# Substitutions at the interface of an antibody Fv with ZapA

The starting design is an antibody Fv modelled against the cell division protein ZapA from a Rhodospirillaceae bacterium.

Target sequence: MSKVPPKAESTAHMTTKVGVTLHGREYIVACDPGEERKLTEIVRLVDSKINEIAGKATNVSETRLFMLTCLLLADELIETRKLSVAGRKADEDLMVAAVNHLRDRVTSIAAQIGRA

Starting design: VH: DVQLQESGPSLVKPSQTLSLTCSVTGDSITDSIWSWIRKFPGNRLEYMGYVSQSGTTYYNPSLKSRISITRDTSKNQYYLDLNSVTTEDTATYYCANRHNGYWGQGTLVTVSA VL: DIVLTQSPATLSVTPGNSVSLSCRASQSVEEVLHWYQQKSHESPRLLIKFADELVSGIPSRFSGSGSGTDFTLSINSVETEDFGMYFCQQLSGRIPTFGGGTKLEIK

Predicted starting complex, target first:
């Protein structure tokens, strides 16, 4: 009976902490090893959209600003789906990851504020 | 490997503008957040401001009316302009990557009449 | 601004002994606190990210702990190369700030 050593895949999903800055606020994100550059590109896209909206809508709360950003990014994702099936899949994977993380942070911030 | 190098004058007269350049190699300037930090005599560090991946700038409120940070993505450089300097602006100026701990070697700038 | 208060200001130690350096924040910074070492005539060197994550290439005798407002950098069995300044930095606020530093010197 031959013994086959375990595949490296048994240790494949170790996460690291990565700091991301969105609209001048720091967030800690768990990131799979090797995905840091992809995360950086996602952050650049989201931060650009946030600051574009912030320039148009003065005196809105951060929660509302992020909510509007989520809606705008989702709308762009829907439009992109109409234009390309293969490209839509790749864009959707990136956008879903960013939106899910932003939603979690917004919910956490709202809970911290609401405790008062 | 990411390397940062500050360049600019070592002596500036009061009321003038201090202008520094940071040259970055080993990373694209649009892929990270880039900072200016200074160290005063007596070992006090002050975070001056940064430019985000999207090109948005954030400044220390104590400097907001005097500070400007810009970047040139084609040269892979970013810049500090500090207006209306006084002798209190004498410090060692560093450029730095915000998250990954890469710093330039620092450049001493003396503000003296 | 979030004020970081480091203590003690100076810490004298005999090589081989262990030390702990304190950093206290004026309000919660969660885990968004970093530790730097700066030796004479050198640029700051990042040791610890996010309160407790040792940076690759930093000796394992360095460790960090804490969350919220109270943070500690520990050095087990201090070596002669460890003497110098140590700064904490927070990135939680709109503008990052640094502590005033702790000088680690030979006893």
């Amino acid at each position: 009976m031959s013994k086959v050593p375990p595949k490296a895949e048994s240790t494949a999903h170790m996460t690291t902490k990565v700091g991301v800055t969105l609209h001048g606020r720091e967030y800690i994100v768990a990131c799979d090893p090797g995905e840091e550059r992809k995360l950086t590109e996602i952050v650049r896209l989201v931060d650009s959209k946030i600051n574009e909206i912030a320039g148009k809508a003065t005196n809105v709360s951060e929660t509302r600003l992020f909510m509007l950003t989520c809606l705008l990014l989702a709308d762009e994702l829907i439009e992109t789906r109409k234009l390309s099936v293969a490209g839509r899949k790749a864009d959707e994977d990136l956008m879903v990851a960013a939106v899910n993380h932003l939603r979690d942070r917004v919910t956490s911030i709202a809970a911290q504020i609401g405790r008062a | 490997d990411v390397q940062l190098q500050e360049s600019g004058p070592s002596l500036v007269k009061p009321s003038q503008t201090l202008s520094l350049t940071c040259s970055v190699t080993g990373d694209s300037i649009t892929d990270s957040i880039w900072s200016w930090i200074r160290k005063f005599p007596g070992n006090r560090l002050e975070y001056m401001g940064y430019v985000s991946q999207s090109g948005t700038t954030y400044y220390n409120p104590s400097l907001k009316s005097r500070i400007s940070i810009t970047r040139d993505t084609s040269k892979n450089q970013y810049y500090l302009d500090l207006n209306s300097v006084t002798t209190e602006d004498t410090a060692t100026y560093y450029c730095a990557n915000r998250h990954n701990g890469y710093w330039g070697q620092g450049t001493l700038v003396t503000v003296s009449a | 601004d979030i004020v970081l208060t480091q203590s003690p200001a100076t810490l004298s130690v005999t090589p081989g002994n262990s030390v702990s350096l304190s950093c206290r924040a004026s309000q919660s910074v969660e885990e968004v606190l970093h530790w730097y070492q700066q030796k004479s005539h050198e640029s700051p060197r990042l040791l610890i990210k996010f309160a407790d994550e040792l940076v690759s290439g930093i000796p394992s005798r360095f460790s960090g702990s804490g969350s919220g407002t109270d943070f500690t950098l520990s050095i087990n069995s201090v070596e002669t190369e460890d003497f110098g300044m140590y700064f904490c930095q927070q990135l939680s606020g709109r503008i990052p700030t640094f502590g005033g530093g702790t000088k680690l010197e030979i006893k």

Structures and changes in binding are all computed, and none has been checked by experiment. Numbering is sequential along each chain, and binder residues are marked VH or VL.

The Fv spans two target surfaces. Along a helix, VH D31 forms salt bridges with target R37 and R44, while VH S52, S54 and T56 hydrogen-bond to target D47 or N51. On the neighbouring strands and their connecting loop, VH I33, Y50 and Y58 cover target T21, H23 and G24, and VH R98 and H99 engage target E26. VL F50 lies across target K17, V18, G19 and I28. This design is the first template, the running best from which each candidate is made.

## 1. VH Q53E and VL R94Q

With VH Q53E and VL R94Q, predicted binding is weaker. In the template, VH Q53 rests against target R44, and VL R94 sits near the similarly charged target R25. Both substitutions look electrostatically reasonable, but the candidate cannot be placed reliably, so its contacts offer no explanation. The template is unchanged.

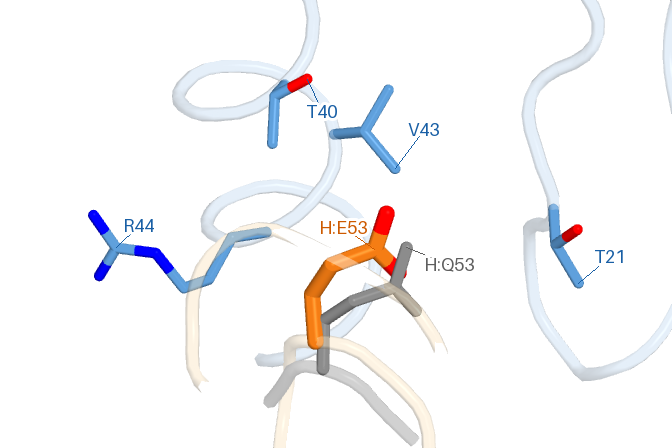
VH Q53E near target T40, V43 and R44, with the old side chain gray, the new one orange and target residues blue. Throughout, dashed lines are the polar contacts of just the one model drawn; the text goes by what most predictions agree on, which may be fewer bonds.

## 2. VH Y50D

VH Y50D is expected to reduce affinity and is discarded. The CDR-H2 tyrosine packs against target T21, and no dependable pose emerges with aspartate. A short, charged side chain is probably a poor replacement for a ring covering this uncharged part of the strand.

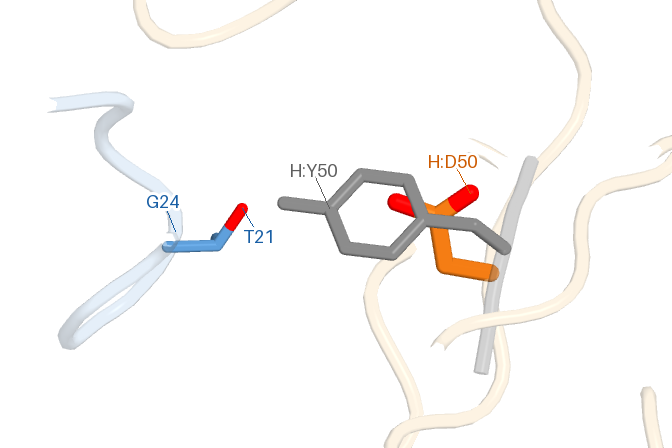
VH Y50D beside target T21 and G24.

## 3. VH D31Y, S54G and Y58F

Together, VH D31Y, S54G and Y58F leave predicted affinity about the same, and the template stays. VH Y31 trades the salt bridges for packing on target E41, VH G54 loses the hydrogen bond to target D47, and VH F58 still covers target H23 and G24 but lacks the hydroxyl that bonds to the backbone. New links from VH D27 to target R37 and from VH T30 to target R44 may compensate.

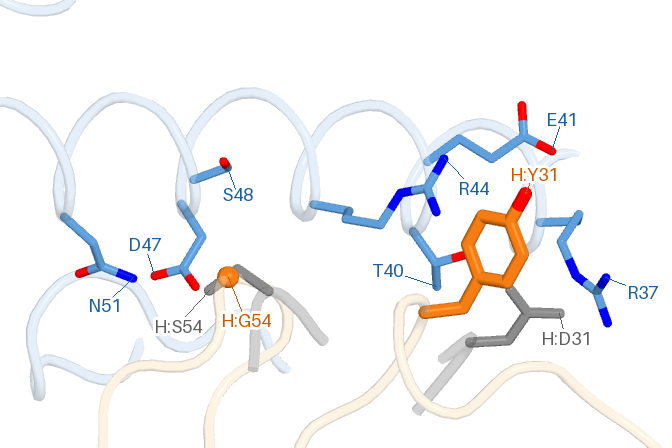
VH D31Y and S54G with target R37, E41, R44 and D47.

## 4. VH D31N and VL E31D

The candidate carrying VH D31N and VL E31D is inferior by the score and is set aside. The first substitution removes the charge that pairs with target R37 and R44, and the second shortens a side chain lying on target I28. The resulting pose is uncertain, and neither change can be blamed alone.

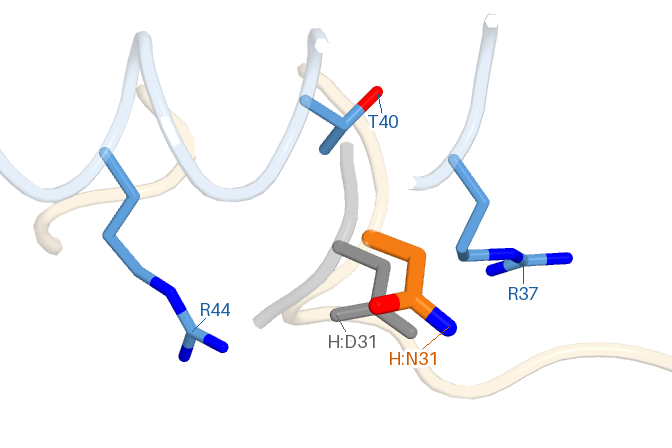
VH D31N near target R37, T40 and R44.

## 5. VL S92N

Predicted affinity is lower with VL S92N, so serine remains. This CDR-L3 residue has no persistent target contact in the template, and the candidate has no trustworthy pose. The loop may have little room for a larger side chain, although the contacts do not establish this.

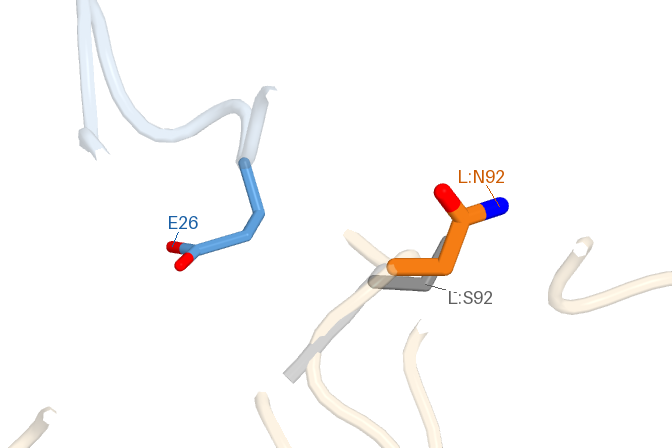
VL S92N shown with target E26.

## 6. VH R98F with VL E30I and L91N

Combining VH R98F with VL E30I and L91N weakens predicted binding, and the template stands. Phenylalanine cannot reproduce the hydrogen bond from VH R98 to target T21 or its salt bridge with target E26. VL L91 also touches that glutamate, whereas VL E30 has no stable contact. With the pose unresolved, the three effects cannot be separated.

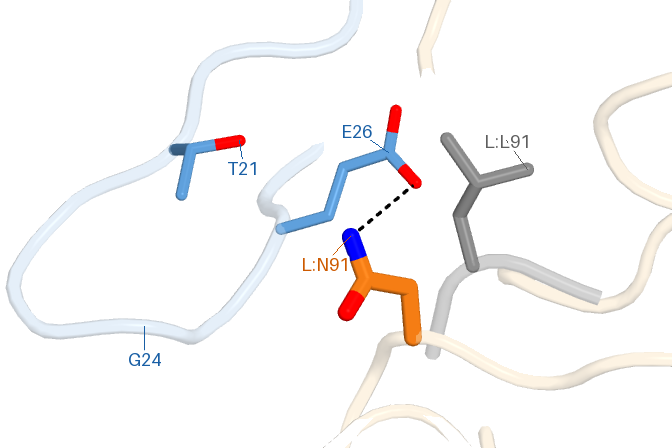
VL L91N with target T21, G24 and E26.

## 7. VL V32I and R94Q

VL V32I and R94Q are expected to enhance affinity, and this candidate becomes the template. The larger isoleucine in CDR-L1 keeps its contact with target I28 and also reaches E26. The glutamine in CDR-L3 only grazes target H23 and G24, but it removes a positive charge beside target R25. Fuller packing and reduced repulsion may both contribute.

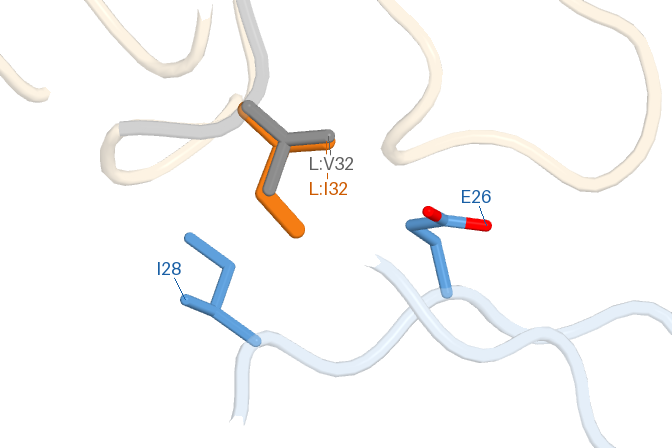
VL V32I beside target E26 and I28.

## 8. VH D27E, S54G and R98S with VL L91N

VH D27E, S54G and R98S with VL L91N make little difference to predicted binding and are not adopted. VH S98 gives up the bonds to target T21 and E26, VH G54 loses its bond to target D47, and VH position 27 has no lasting contact either way. In possible compensation, VL N91 hydrogen-bonds to target E26, including backbone to backbone, and VH T56 picks up target D47.

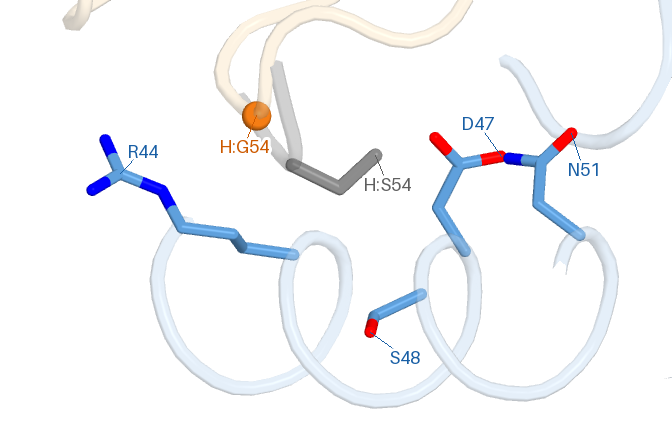
VH S54G near target R44, D47, S48 and N51.

## 9. VH T57P with VL I32V and V55E

After VH T57P with VL I32V and V55E, predicted affinity is far lower, and the template is retained. VL I32V shortens the side chain that spans target E26 and I28. The other two positions make no regular target contact, though proline could distort CDR-H2 between the contacting VH T56 and Y58. No reliable pose is available to test either idea.

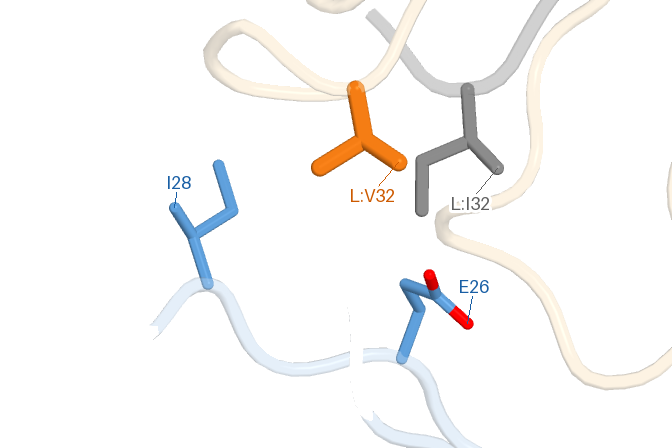
VL I32V with target E26 and I28.

## 10. VH Q53E

On its own, VH Q53E is level with the template by the score and is not taken up here. Glutamate packs on target T40 as well as R44, and VH T30 gains a backbone hydrogen bond to that arginine. No salt bridge forms at VH E53, so placing opposite charges close together does not ensure that they pair.

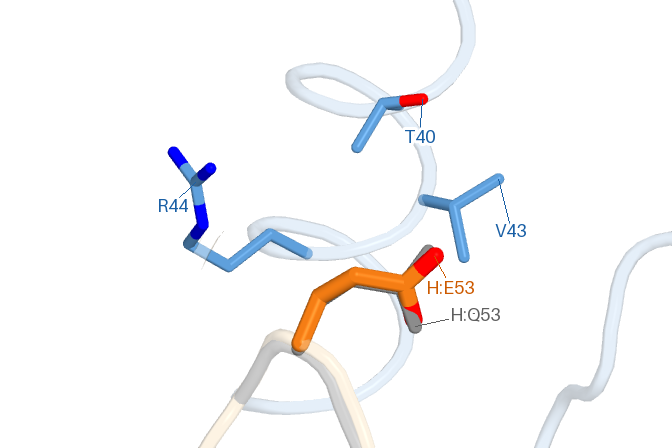
VH Q53E beside target T40, V43 and R44.

## 11. VH D31N, S52R, Y58T and R98Y

VH D31N, S52R, Y58T and R98Y are expected to reduce affinity sharply, and the set is dropped. In this template VH D31 only brushes target T40, but the other three residues hydrogen-bond to target D47, G24 and T21, respectively. The candidate has no credible pose. Crowding by arginine at the helix, loss of the ring over the target loop and loss of the salt bridge to target E26 are all possible causes.

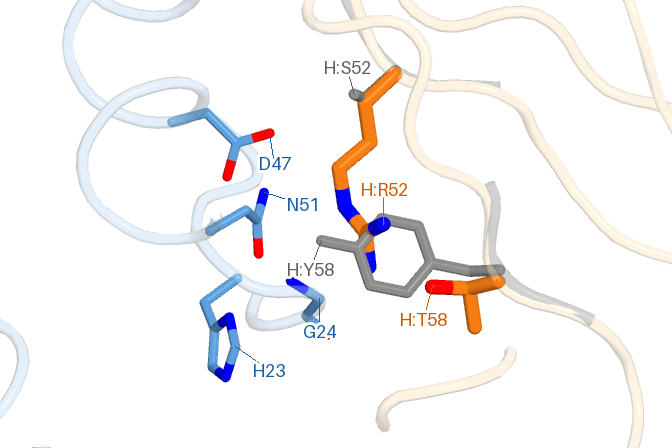
VH Y58T and S52R laid onto the template's pose, with target H23, G24, D47 and N51.

## 12. VH I33V

Predicted binding is stronger with VH I33V, which enters the template. The smaller CDR-H1 side chain scarcely reaches target T21, and VH Y50 also loses its packing there. However, VH T30 gains a backbone hydrogen bond to target R44, and VH Q53 bonds to the backbone of target T40. Trimming this residue may let the neighbouring loops settle against the helix.

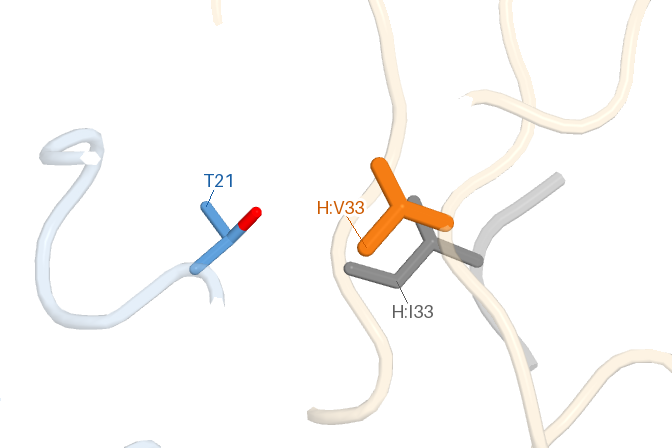
VH I33V next to target T21.

## 13. VH D31E and S52T

With VH D31E and S52T, predicted affinity is essentially unchanged, so the template holds. Threonine preserves the hydrogen bond to target D47. Glutamate keeps the salt bridge with target R44, but loses that with R37 and approaches the negatively charged target E41. The retained bonds may be enough to sustain the fit.

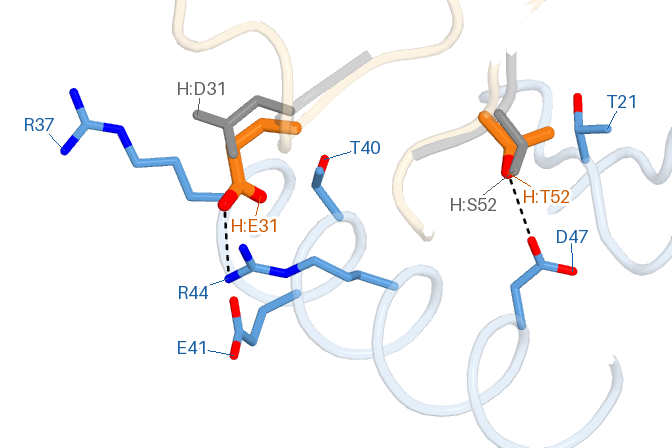
VH D31E and S52T with target R37, E41, R44 and D47.

## 14. VL L91K, S92G and P96A

The candidate with VL L91K, S92G and P96A is far superior by the score and becomes the template. Where leucine only packs on target E26, lysine adds a salt bridge and a hydrogen bond between backbones. VL G92 makes a backbone hydrogen bond to target R25, while VL A96, like the proline, has no consistent contact.

The pose also shifts, bringing VH Y50 onto target T21 and G24 and moving the hydrogen bond of VH T56 from target N51 to D47. Adding glycine and removing proline may free CDR-L3 to align with the strand, but no single substitution can take the credit.

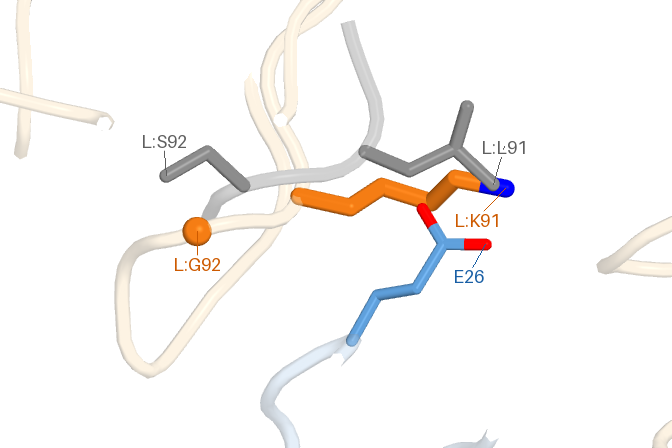
VL L91K and S92G beside target E26.

## 15. VH Y50F and S54L with VL F50L and G93V

VH Y50F and S54L with VL F50L and G93V give much weaker predicted binding and are rejected. The VH substitutions remove hydroxyls from residues that bond to target G24 and D47. VL F50L removes a ring spread over target K17, G19, E26 and I28, and VL G93V adds bulk near target G24 and R25. Any of these could matter, as the candidate cannot be positioned with confidence.

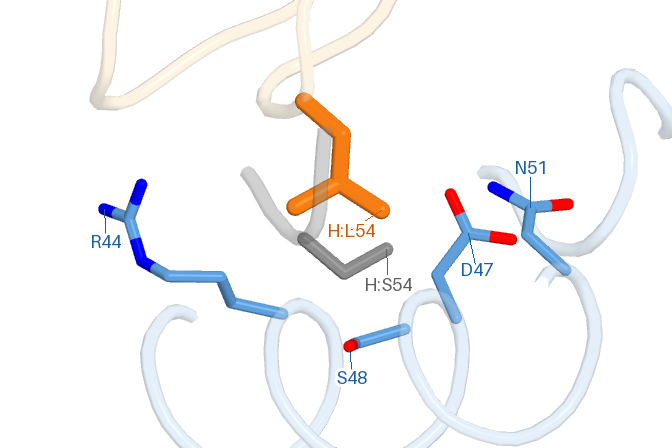
VH S54L near target R44, D47, S48 and N51.

## 16. VH V33L

VH V33L lowers predicted affinity, so valine stays. Leucine restores packing on target T21, but VH T30 and D31 lose their bonds to target R44, and VH S52 loses its bond to target D47. Read alongside candidate 12, this suggests that extra bulk here costs more at the helix than it gains on the strand.

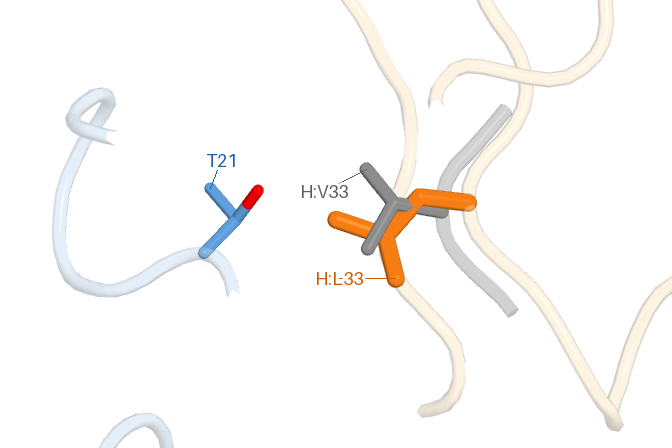
VH V33L next to target T21.

## 17. VH D31N

VH D31N alone has little effect on predicted binding, and the template keeps aspartate. The salt bridge with target R44 gives way to glancing contacts with target R37, T40 and R44. That charge pair appears dispensable in this template, perhaps because other VH residues also hold the arginine.

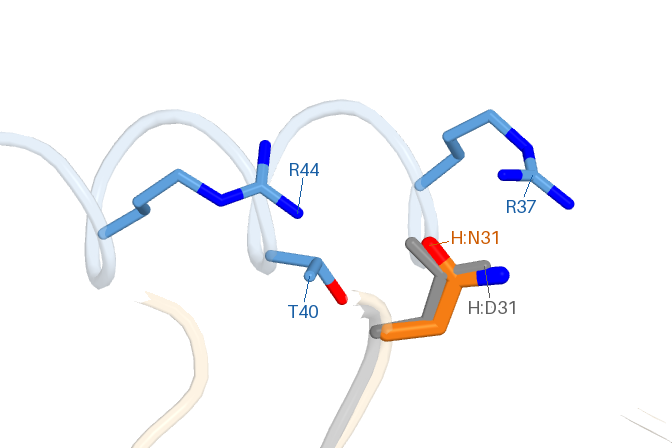
VH D31N with target R37, T40 and R44.

## 18. VH Q53E and N100D with VL K91N and I95V

With VH Q53E and N100D and VL K91N and I95V, predicted affinity is higher, and all four are kept. VL N91 retains the packing and backbone pairing with target E26 and replaces the salt bridge with a hydrogen bond, so a positive charge seems unnecessary there. VH E53 contacts target R44 as glutamine does, and neither VH D100 nor VL V95 steadily touches the target. These small contact changes do not clearly explain the gain.

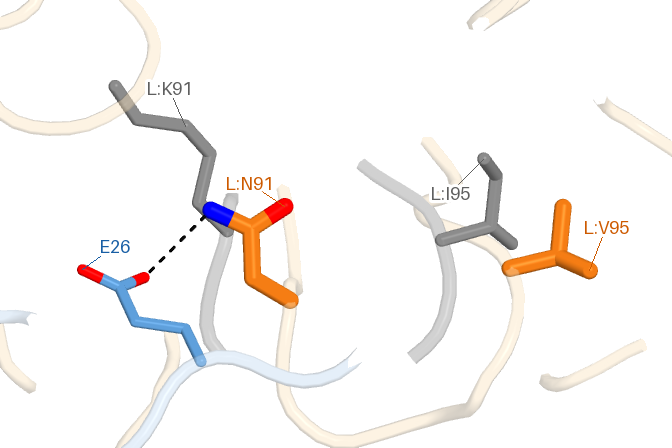
VL K91N and I95V shown with target E26.

## The resulting design and what the target favors

Candidate 18 is the best design overall, with far stronger predicted binding than the start. It carries VH I33V, Q53E and N100D, and VL V32I, L91N, S92G, R94Q, I95V and P96A.

Final design: VH: DVQLQESGPSLVKPSQTLSLTCSVTGDSITDSVWSWIRKFPGNRLEYMGYVSESGTTYYNPSLKSRISITRDTSKNQYYLDLNSVTTEDTATYYCANRHDGYWGQGTLVTVSA VL: DIVLTQSPATLSVTPGNSVSLSCRASQSVEEILHWYQQKSHESPRLLIKFADELVSGIPSRFSGSGSGTDFTLSINSVETEDFGMYFCQQNGGQVATFGGGTKLEIK

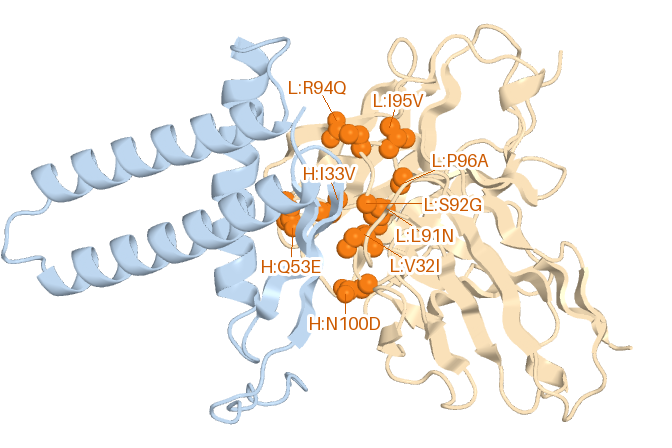
The whole final complex, with the target pale blue, the binder pale orange and side chains that differ from the start as orange spheres.

On the target strands, the predictions favor a CDR-L3 that makes backbone hydrogen bonds with target R25 and E26, with asparagine or lysine at VL 91 and glycine at VL 92. Neutral glutamine at VL 94 avoids repelling target R25 and, in the final model, bonds to target H23 and E62. VL I32 and F50 give hydrophobic cover to target I28. These preferences come from grouped substitutions and are best read as combinations. The unvaried VH H99 and VL D52 add contacts with target G19 to T21 and with K17, respectively.

On the helix, the favored arrangement places small hydroxyl residues at VH 52, 54 and 56 around target D47, while VH 30, 31 and 53 hold target R44, with the charge at VH 31 apparently optional. Between the two surfaces, the best models keep aromatic rings at VH 50 and 58, and single substitutions favor valine over isoleucine or leucine at VH 33.

The predictions argue against aspartate at VH 50 and asparagine at VL 92. Less certainly, because they appear only in combinations, they also disfavor bulky residues at VH 52 and 54, proline at VH 57 and aromatic replacements for VH R98.